Scientist: The target is a bacterial cold-shock protein, a small fold from a family known for binding single-stranded nucleic acids. The binder is a nanobody (VHH), and residues are numbered straight along each chain.

Target sequence: MPTGTVKWFDHAKGYGFIHPDDGSADLFAHFSSIVETTDARPLARDDHVQYEVGPGKKGPQANTISVIG

Starting nanobody: QVQLVESGGGLVQAGGSLRLSCAASGRTSSIIAMGWFRQAPGKERDIVAAINLDYNRAYYADSVKGRFTISRDNAKNTVYLQMNSLKPEDTAVYYCNAVRRESGGNYIEESWGQGTQVTVSS

Computed backbone of the complex, before any changes:
Amino acid sequence: MPTGTVKWFDHAKGYGFIHPDDGSADLFAHFSSIVETTDARPLARDDHVQYEVGPGKKGPQANTISVIG
Amino acid sequence: QVQLVESGGGLVQAGGSLRLSCAASGRTSSIIAMGWFRQAPGKERDIVAAINLDYNRAYYADSVKGRFTISRDNAKNTVYLQMNSLKPEDTAVYYCNAVRRESGGNYIEESWGQGTQVTVSS
């Protein structure tokens, strides 16, 4: 299952990017794709996450995003 | 292809409460999340609260945690924002947002309502 680290997430706009652990291109992360976070907050810089990769309008995106630790 | 109609805005004194409603119509079966954004004069439109419809998971901006609650009525394709302990800083136009996954399952699209004014006086 793909994993990565949140590069940044703009809480005011509801989106950000994930840097995959395997070194592949950054993935777009939209608030609507977040399933679970720590402390009921959106994603934050340096969160370790797991996700599914899918295509998106702005390139590959992360779906079904969960904070894992 | 999704129409959003907000209601419930108005003028309220600080410390008061309001409940906003947003009814979705059209191709509502493709909606994967709904939420509320707000825009105060001279500021950008920022997220207030959102709900993931598949997992019924809510997210809140730090400035509203503990005061605002987002909820939904699945049968009516309606999302609500209960706003308690209102402050003058909450004064803004509140916009409903719906996120849809388009035909083919590959893209997300956002739809917005026309907005409802919330004014909190001291």

Where does the binder sit?

Colleague: In the model, it covers a patch centred on target F31, S32 and S33. On one side is the loop from I34 to P42; on the other are H30, P55, G56, K57 and Q61, with H11, A12 and K13 at the edge. None of this has been tested at the bench: the structures and the binding outcomes alike are model predictions.

Scientist: Which parts of the binder touch what?

Colleague: CDR1 offers I32 and A33 to target S32. In CDR2, N52 hydrogen-bonds to the backbone of S32 and I34, Y55 packs against V35, and R57 and Y59 bond to nearby backbone. CDR3 places V99 and I108 on H30, N106 on P55, Y107 on G56 and K57, and E109 in a salt bridge with K57. Framework residues F37 and I47 rest on F31, while E44 and D46 pair with K13. This design is the first parent.

Scientist: Start with N52D in CDR2 plus Y107W in CDR3. Does the pair impair binding of this binder to the target?

Colleague: Yes, predicted binding is impaired, so the parent stays. N52 loses its neutral amide, which bonded to the backbone of S32 and I34, and Y107 loses the ring that lay on G56 and K57. The model gives no reliable placement for the variant, so its new contacts can't be read. One inference is that a negative charge at 52 suits this site poorly, but the pair alone doesn't prove it.

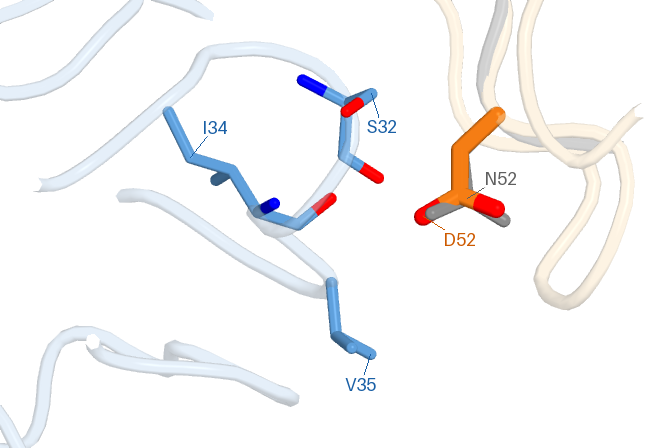
N52D modelled on the earlier design's pose, with the old side chain gray, the new one orange, and target residues S32, I34 and V35 blue. Only one of the repeated predictions is pictured each time, with dashes for its possible hydrogen bonds; only those that persist from model to model count as bonds in the text.

Scientist: So if I introduce I32L in CDR1 and E110N in CDR3, does binding go down?

Colleague: Yes, it is predicted to drop, and the parent is kept. I32 packs on target S32, and E110 makes only slight contact with H30 and F31. L32 is still greasy, whereas N110 gives up a negative charge beside H30. That lost charge may matter, but the variant's pose is uncertain and the two substitutions can't be separated.

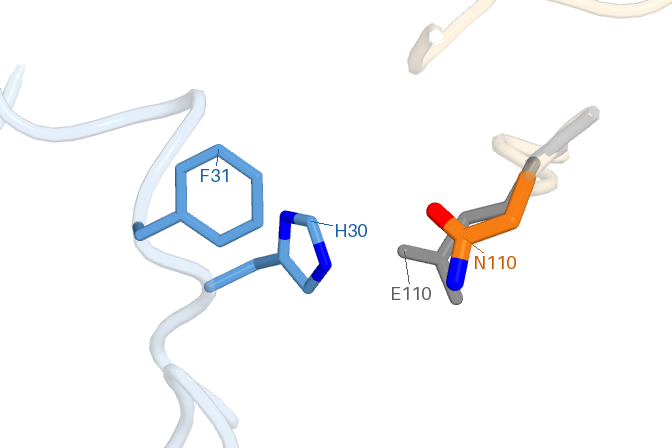
E110N modelled on the earlier design's pose, beside target residues H30 and F31.

Scientist: N52M with Y55F, both in CDR2: keep or toss, binding-wise?

Colleague: Either; predicted binding is unaffected, and the parent stands. M52 gives up N52's hydrogen bonds to the backbone of S32 and I34 but packs on F31 and S32. F55 keeps Y55's packing on V35 and adds I34. The extra nonpolar contact may compensate for the lost bonds.

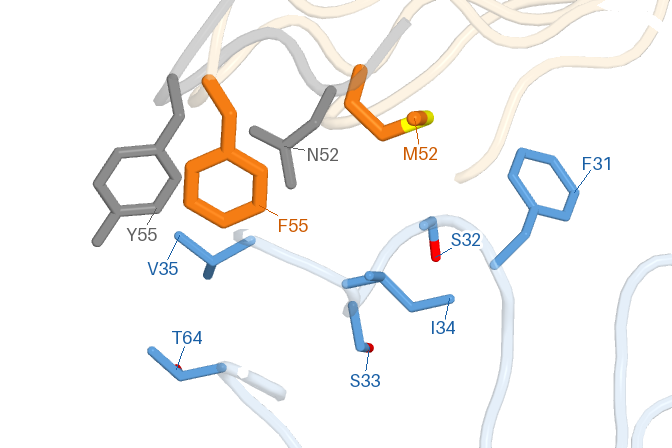
N52M and Y55F, with target residues F31, S32, S33, I34, V35 and T64.

Scientist: Does N106Y plus I108E, both in CDR3, impair binding of this binder to the target?

Colleague: No; binding is predicted to stay level, with the parent unchanged. Y106 still packs on P55, as N106 did. I108 loses its packing on H30, but E108 hydrogen-bonds to S32 and Q61. Nearby, Y55 reaches T64, K65 packs on D39 and E110 bonds to H30, while Y59 loses its bond to the backbone of I34. Polar contacts may be replacing greasy ones here.

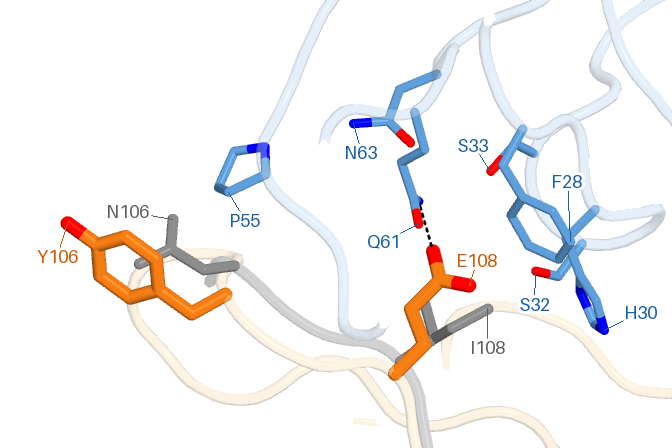
I108E and N106Y, with target residues F28, H30, S32, S33, P55, Q61 and N63.

Scientist: So if I introduce Y107W alone in CDR3, does binding go down?

Colleague: No, it is predicted to hold steady, and the parent remains. W107 packs on G56 and K57 just as Y107 does, so one aromatic ring seems able to stand in for the other. That also shifts suspicion for the first variant's drop towards N52D.

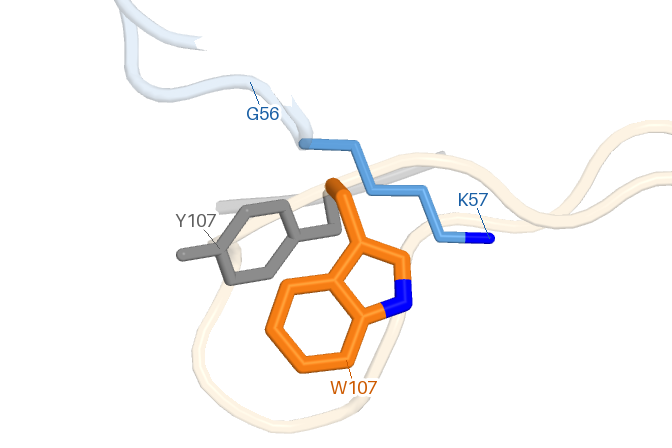
Y107W, with target residues G56 and K57.

Scientist: Y107W again, now with I108G beside it: keep or toss, binding-wise?

Colleague: Either; the prediction shows no real change, so the parent stays. W107 leaves G56 and K57 to pack on F28, H30 and K58, and it hydrogen-bonds to H30. G108 has no side chain to replace I108's packing on H30. E110 gains a bond to H30, while V99 loses its packing there and Y59 loses its bond to I34's backbone. The large new ring may cover for the missing isoleucine.

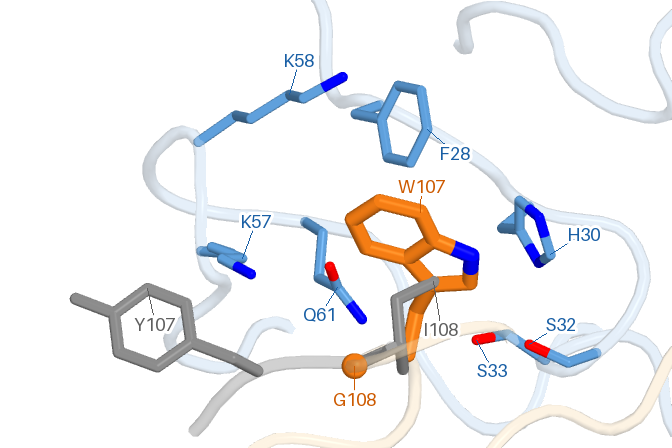
Y107W and I108G, with the old binder laid onto the new pose, and target residues F28, H30, S32, S33, K57, K58 and Q61.

Scientist: Does V99H with N106R, both in CDR3, impair binding of this binder to the target?

Colleague: Yes, the model expects weaker binding, and the parent is retained. V99 is a small greasy side chain on H30 and S32, and N106 is a neutral one on P55. The variant has no trustworthy pose. Arginine would bring positive charge into a region that already holds K57, which may be unfavourable, but V99H could equally be at fault.

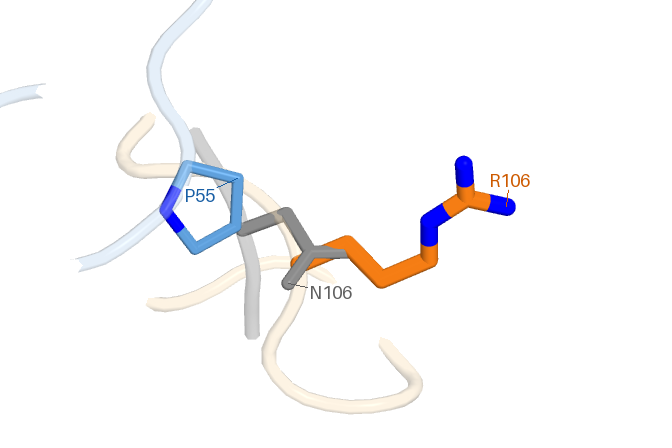
N106R, with target residue P55.

Scientist: So if I introduce Y55I in CDR2 and R101D in CDR3, does binding go down?

Colleague: Yes, a drop is predicted, so the parent doesn't change. I55 swaps an aromatic ring on V35 for a smaller greasy chain. R101 has no lasting target contact in the parent, so reversing its charge removes nothing visible. With the variant's placement unresolved, the contacts don't explain the loss or assign it to either substitution.

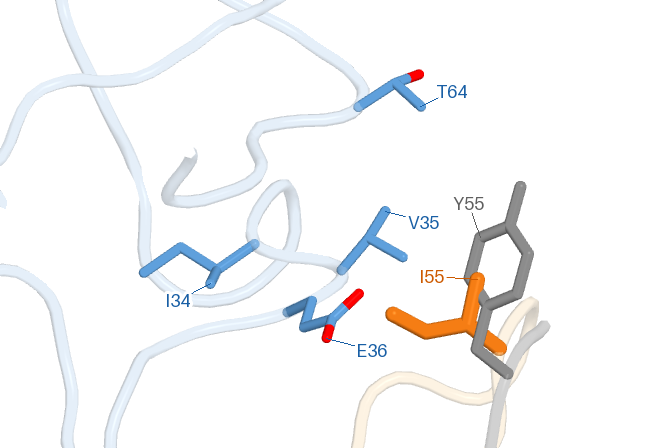
Y55I modelled on the earlier design's pose, with target residues I34, V35, E36 and T64.

Scientist: I108Y and E109L, neighbours in CDR3: keep or toss, binding-wise?

Colleague: Either; predicted binding is about the same, and the parent carries on. I108 packs on H30, and E109 forms a salt bridge with K57 that leucine cannot make. The variant's own contacts are too uncertain to show what takes over. The inference is only that the salt bridge may not be essential.

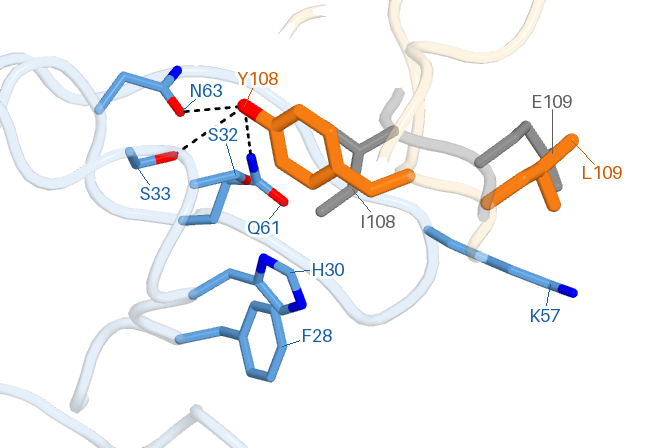
I108Y and E109L, with target residues F28, H30, S32, S33, K57, Q61 and N63.

Scientist: Does I108V in CDR3 impair binding of this binder to the target?

Colleague: No; binding is predicted to be left intact, and the parent is the same. Valine is slightly smaller than isoleucine but equally nonpolar, so it could plausibly do the same job against H30. The model isn't sure enough of the pose to confirm that contact.

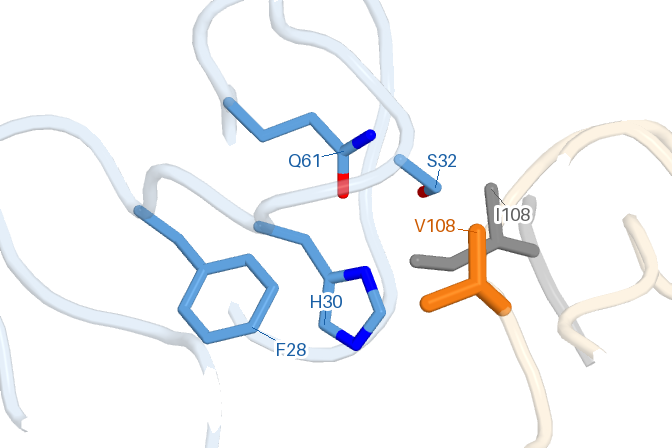
I108V, with target residues F28, H30, S32 and Q61.

Scientist: So if I introduce R57Y, near the end of CDR2, does binding go down?

Colleague: No, it is predicted to go up, and this variant becomes the new parent. R57 only hydrogen-bonds to the backbone of V35. Y57 packs on V35, E36 and T37, and bonds to the backbone of T37 and A40 and to T37 itself. I47 also reaches H11, Y55 reaches T64 and E110 bonds to H30, though Y59 loses its bond to I34's backbone. An aromatic ring probably uses this surface more fully than a charged chain does.

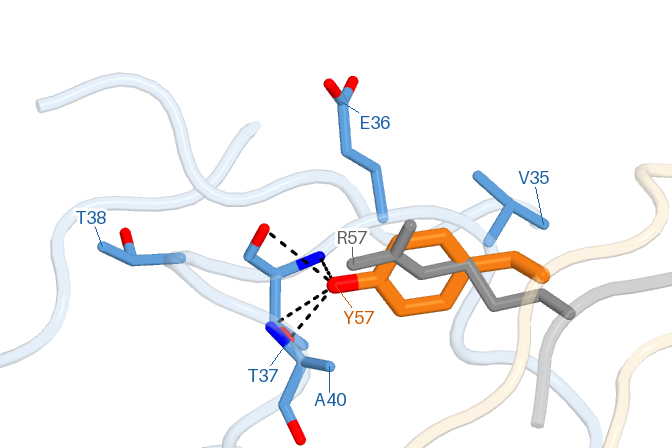
R57Y, with target residues V35, E36, T37, T38 and A40.

Scientist: On that Y57 parent, N52F in CDR2 with I108T in CDR3: keep or toss, binding-wise?

Colleague: Toss; predicted binding is far worse, and the Y57 parent stays. N52 here bonds to the backbone of S32, which phenylalanine's side chain cannot do. M52 couldn't either, yet it held level beside F55, so the lost bond is at most part of the reason. I108 packs on H30, and T108 is smaller and more polar. No dependable pose separates the two effects.

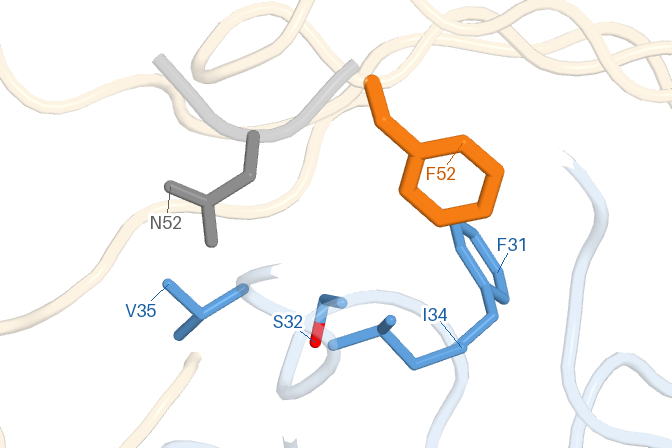
N52F, with target residues F31, S32, I34 and V35.

Scientist: Does A33S in CDR1 plus Y55V in CDR2 impair binding of this binder to the target?

Colleague: No; the prediction is essentially level, so the Y57 parent continues. S33 on the binder still packs on target S32, as A33 does. V55 keeps Y55's contact with V35 but loses T64, while N52 gains a bond to the backbone of I34. These small exchanges may cancel out.

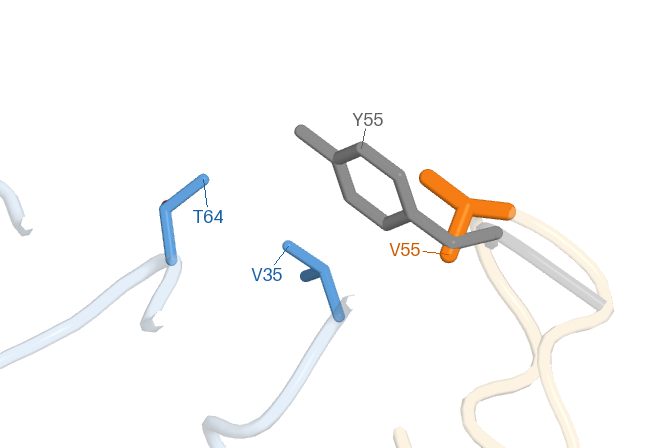
Y55V, with target residues V35 and T64.

Scientist: So if I introduce Y55R and Y57F, both in CDR2, does binding go down?

Colleague: No, it is predicted to hold steady, again leaving the Y57 parent in place. R55 keeps the packing on V35 but not on T64. F57 loses every hydrogen bond Y57 made to T37 and A40, yet still packs on V35, E36 and T37. The ring may therefore matter more than the hydroxyl.

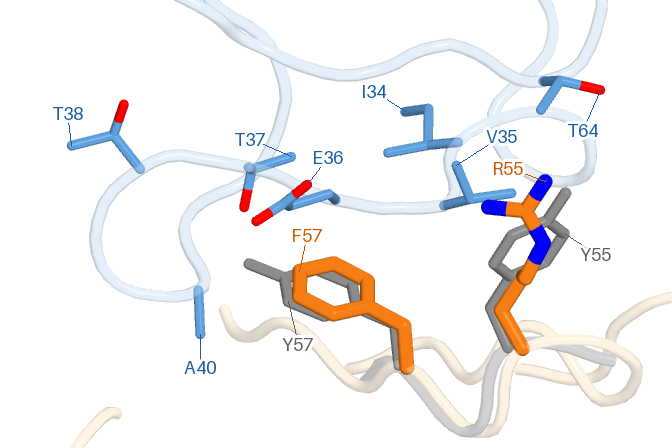
Y57F and Y55R, with target residues I34, V35, E36, T37, T38, A40 and T64.

Scientist: N52L and Y59A, at either end of CDR2: keep or toss, binding-wise?

Colleague: Toss; a large loss of binding is predicted, and the Y57 parent is kept. N52 gives up its bond to S32's backbone. Y59 packs across I34, A40, R41 and P42, and alanine is too small to cover that area. That lost packing is a likely contributor, but the substitutions came together and the variant's pose isn't reliable.

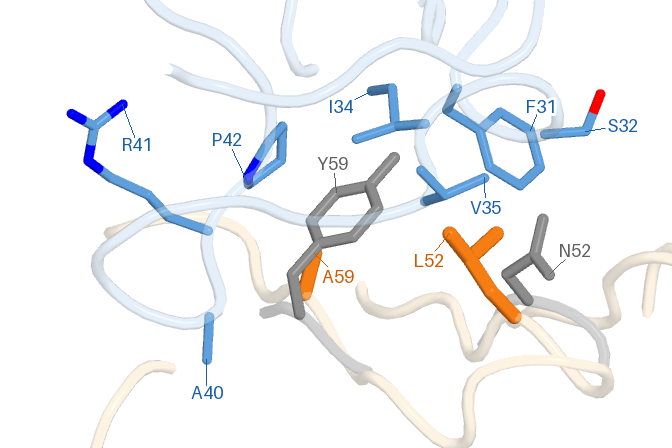
Y59A and N52L, with target residues F31, S32, I34, V35, A40, R41 and P42.

Scientist: Does N52T with Y57E, both in CDR2, impair binding of this binder to the target?

Colleague: Yes, severely, according to the prediction, so the Y57 parent holds. Y57 loses its ring against V35, E36 and T37 along with its hydrogen bonds, and N52 loses its amide. Glutamate puts a negative charge near target E36, where repulsion is plausible. T52 may also contribute, and the uncertain pose can't settle it.

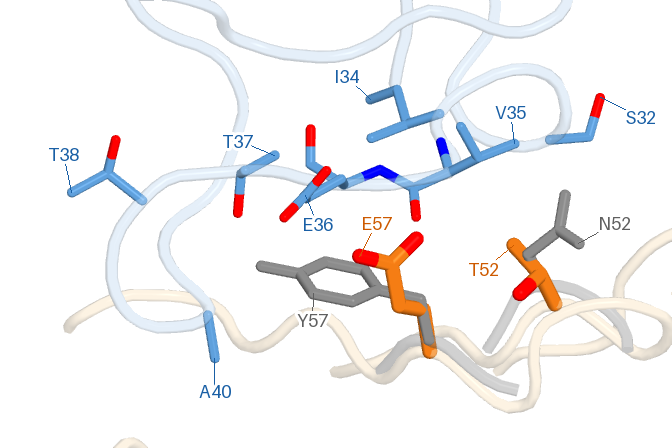
Y57E and N52T modelled on the earlier design's pose, with target residues S32, I34, V35, E36, T37, T38 and A40.

Scientist: So if I introduce Y55F alone in CDR2, does binding go down?

Colleague: No, predicted binding doesn't move, and the Y57 parent stays. F55 packs on V35 and T64 exactly as Y55 does. The tyrosine's hydroxyl makes no listed contact, so losing it probably costs little.

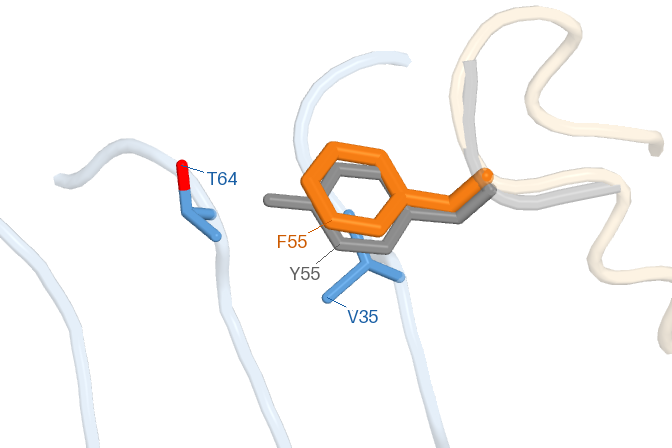
Y55F, with target residues V35 and T64.

Scientist: Y57F and Y59F together in CDR2: keep or toss, binding-wise?

Colleague: Keep; predicted binding improves by a large margin, and this variant is the new parent. F57 drops Y57's hydrogen bonds but holds V35, E36 and T37 and adds I34. F59 keeps I34, A40, R41 and P42 and adds F31. E44 also packs on A12. Two less polar rings may suit this largely nonpolar contact better. Y57F was level alongside Y55R, but Y59F hasn't been seen alone, so the gain belongs to the pair.

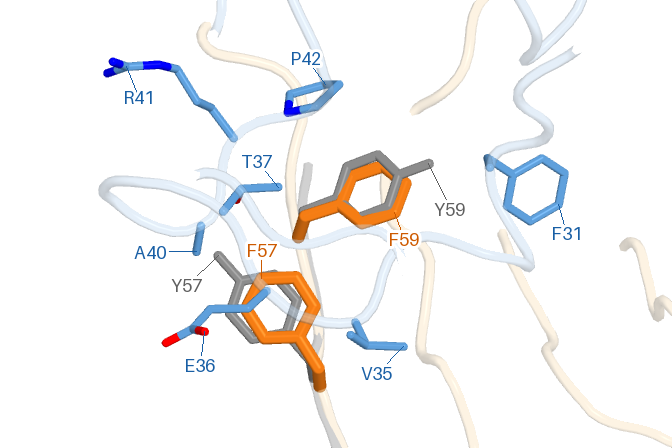
Y59F and Y57F, with target residues F31, V35, E36, T37, A40, R41 and P42.

Scientist: On that F57/F59 parent, does I32V plus M34I in CDR1 impair binding of this binder to the target?

Colleague: No, it is predicted to improve binding, and the variant replaces the parent. V32 loses I32's packing on target S32. M34 had no lasting target contact, and I34 on the binder only grazes F31. Elsewhere, F37 packs on G14 and N106's backbone bonds to Q61. These modest changes don't clearly explain the gain, or which substitution brings it.

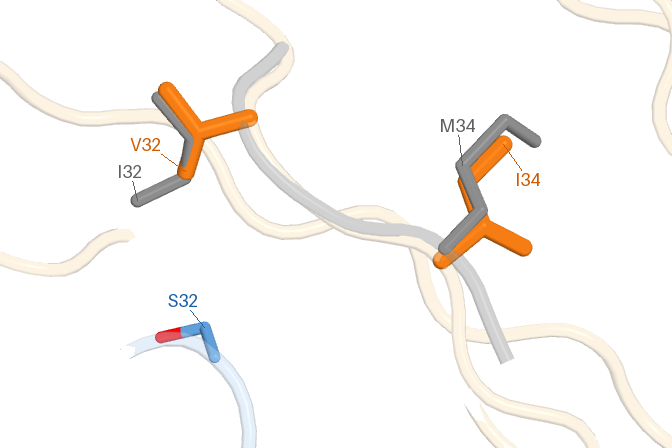
I32V and M34I, with target residue S32.

Scientist: Which design finishes on top, then?

Colleague: That last variant. It carries I32V, M34I, R57F and Y59F relative to the start, and its predicted binding is far better.

Final nanobody: QVQLVESGGGLVQAGGSLRLSCAASGRTSSIVAIGWFRQAPGKERDIVAAINLDYNFAFYADSVKGRFTISRDNAKNTVYLQMNSLKPEDTAVYYCNAVRRESGGNYIEESWGQGTQVTVSS

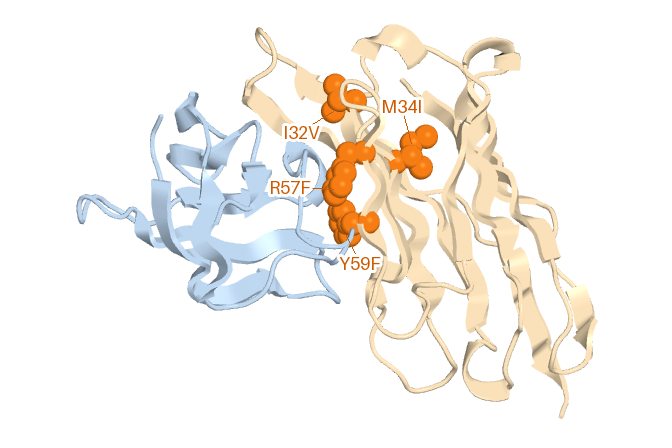
The whole final complex, with the target pale blue, the binder pale orange, and the side chains that differ from the start shown as orange spheres.

Scientist: What does this target want from a binder?

Colleague: Above all, the predictions favor aromatic, mostly nonpolar side chains at the end of CDR2. F57 covers I34 to T37, and F59 covers F31, I34 and A40 to P42. Avoid glutamate at 57 and alanine at 59: both appear only in variants with large predicted losses, though each came with a change at N52.

N52 itself is best left alone. It bonds to the backbone of S32, and D, F, L and T all appear in losing variants. N52D is the most suspect, since its partner Y107W is harmless alone. Methionine held level beside F55, so the position isn't absolutely fixed.

Position 55 is more forgiving. Phenylalanine matches tyrosine against V35 and T64, and valine and arginine were tolerated in pairs; isoleucine appeared in a loser, alongside R101D.

In CDR3, an aromatic at 107 suits G56 and K57. I108 packs on H30, but valine alone is predicted to do as well, and several other residues held level in pairs. E109's salt bridge with K57 looks helpful but perhaps dispensable. I'd keep V99 on H30, F31 and S32, and be wary of V99H with N106R, or I32L with E110N, without blaming one member of either pair.

In CDR1, V32 with I34 is favored as a pair, for reasons the contacts leave open. The framework supports all this through F37 and I47 on F31, and D62 in a salt bridge with R41.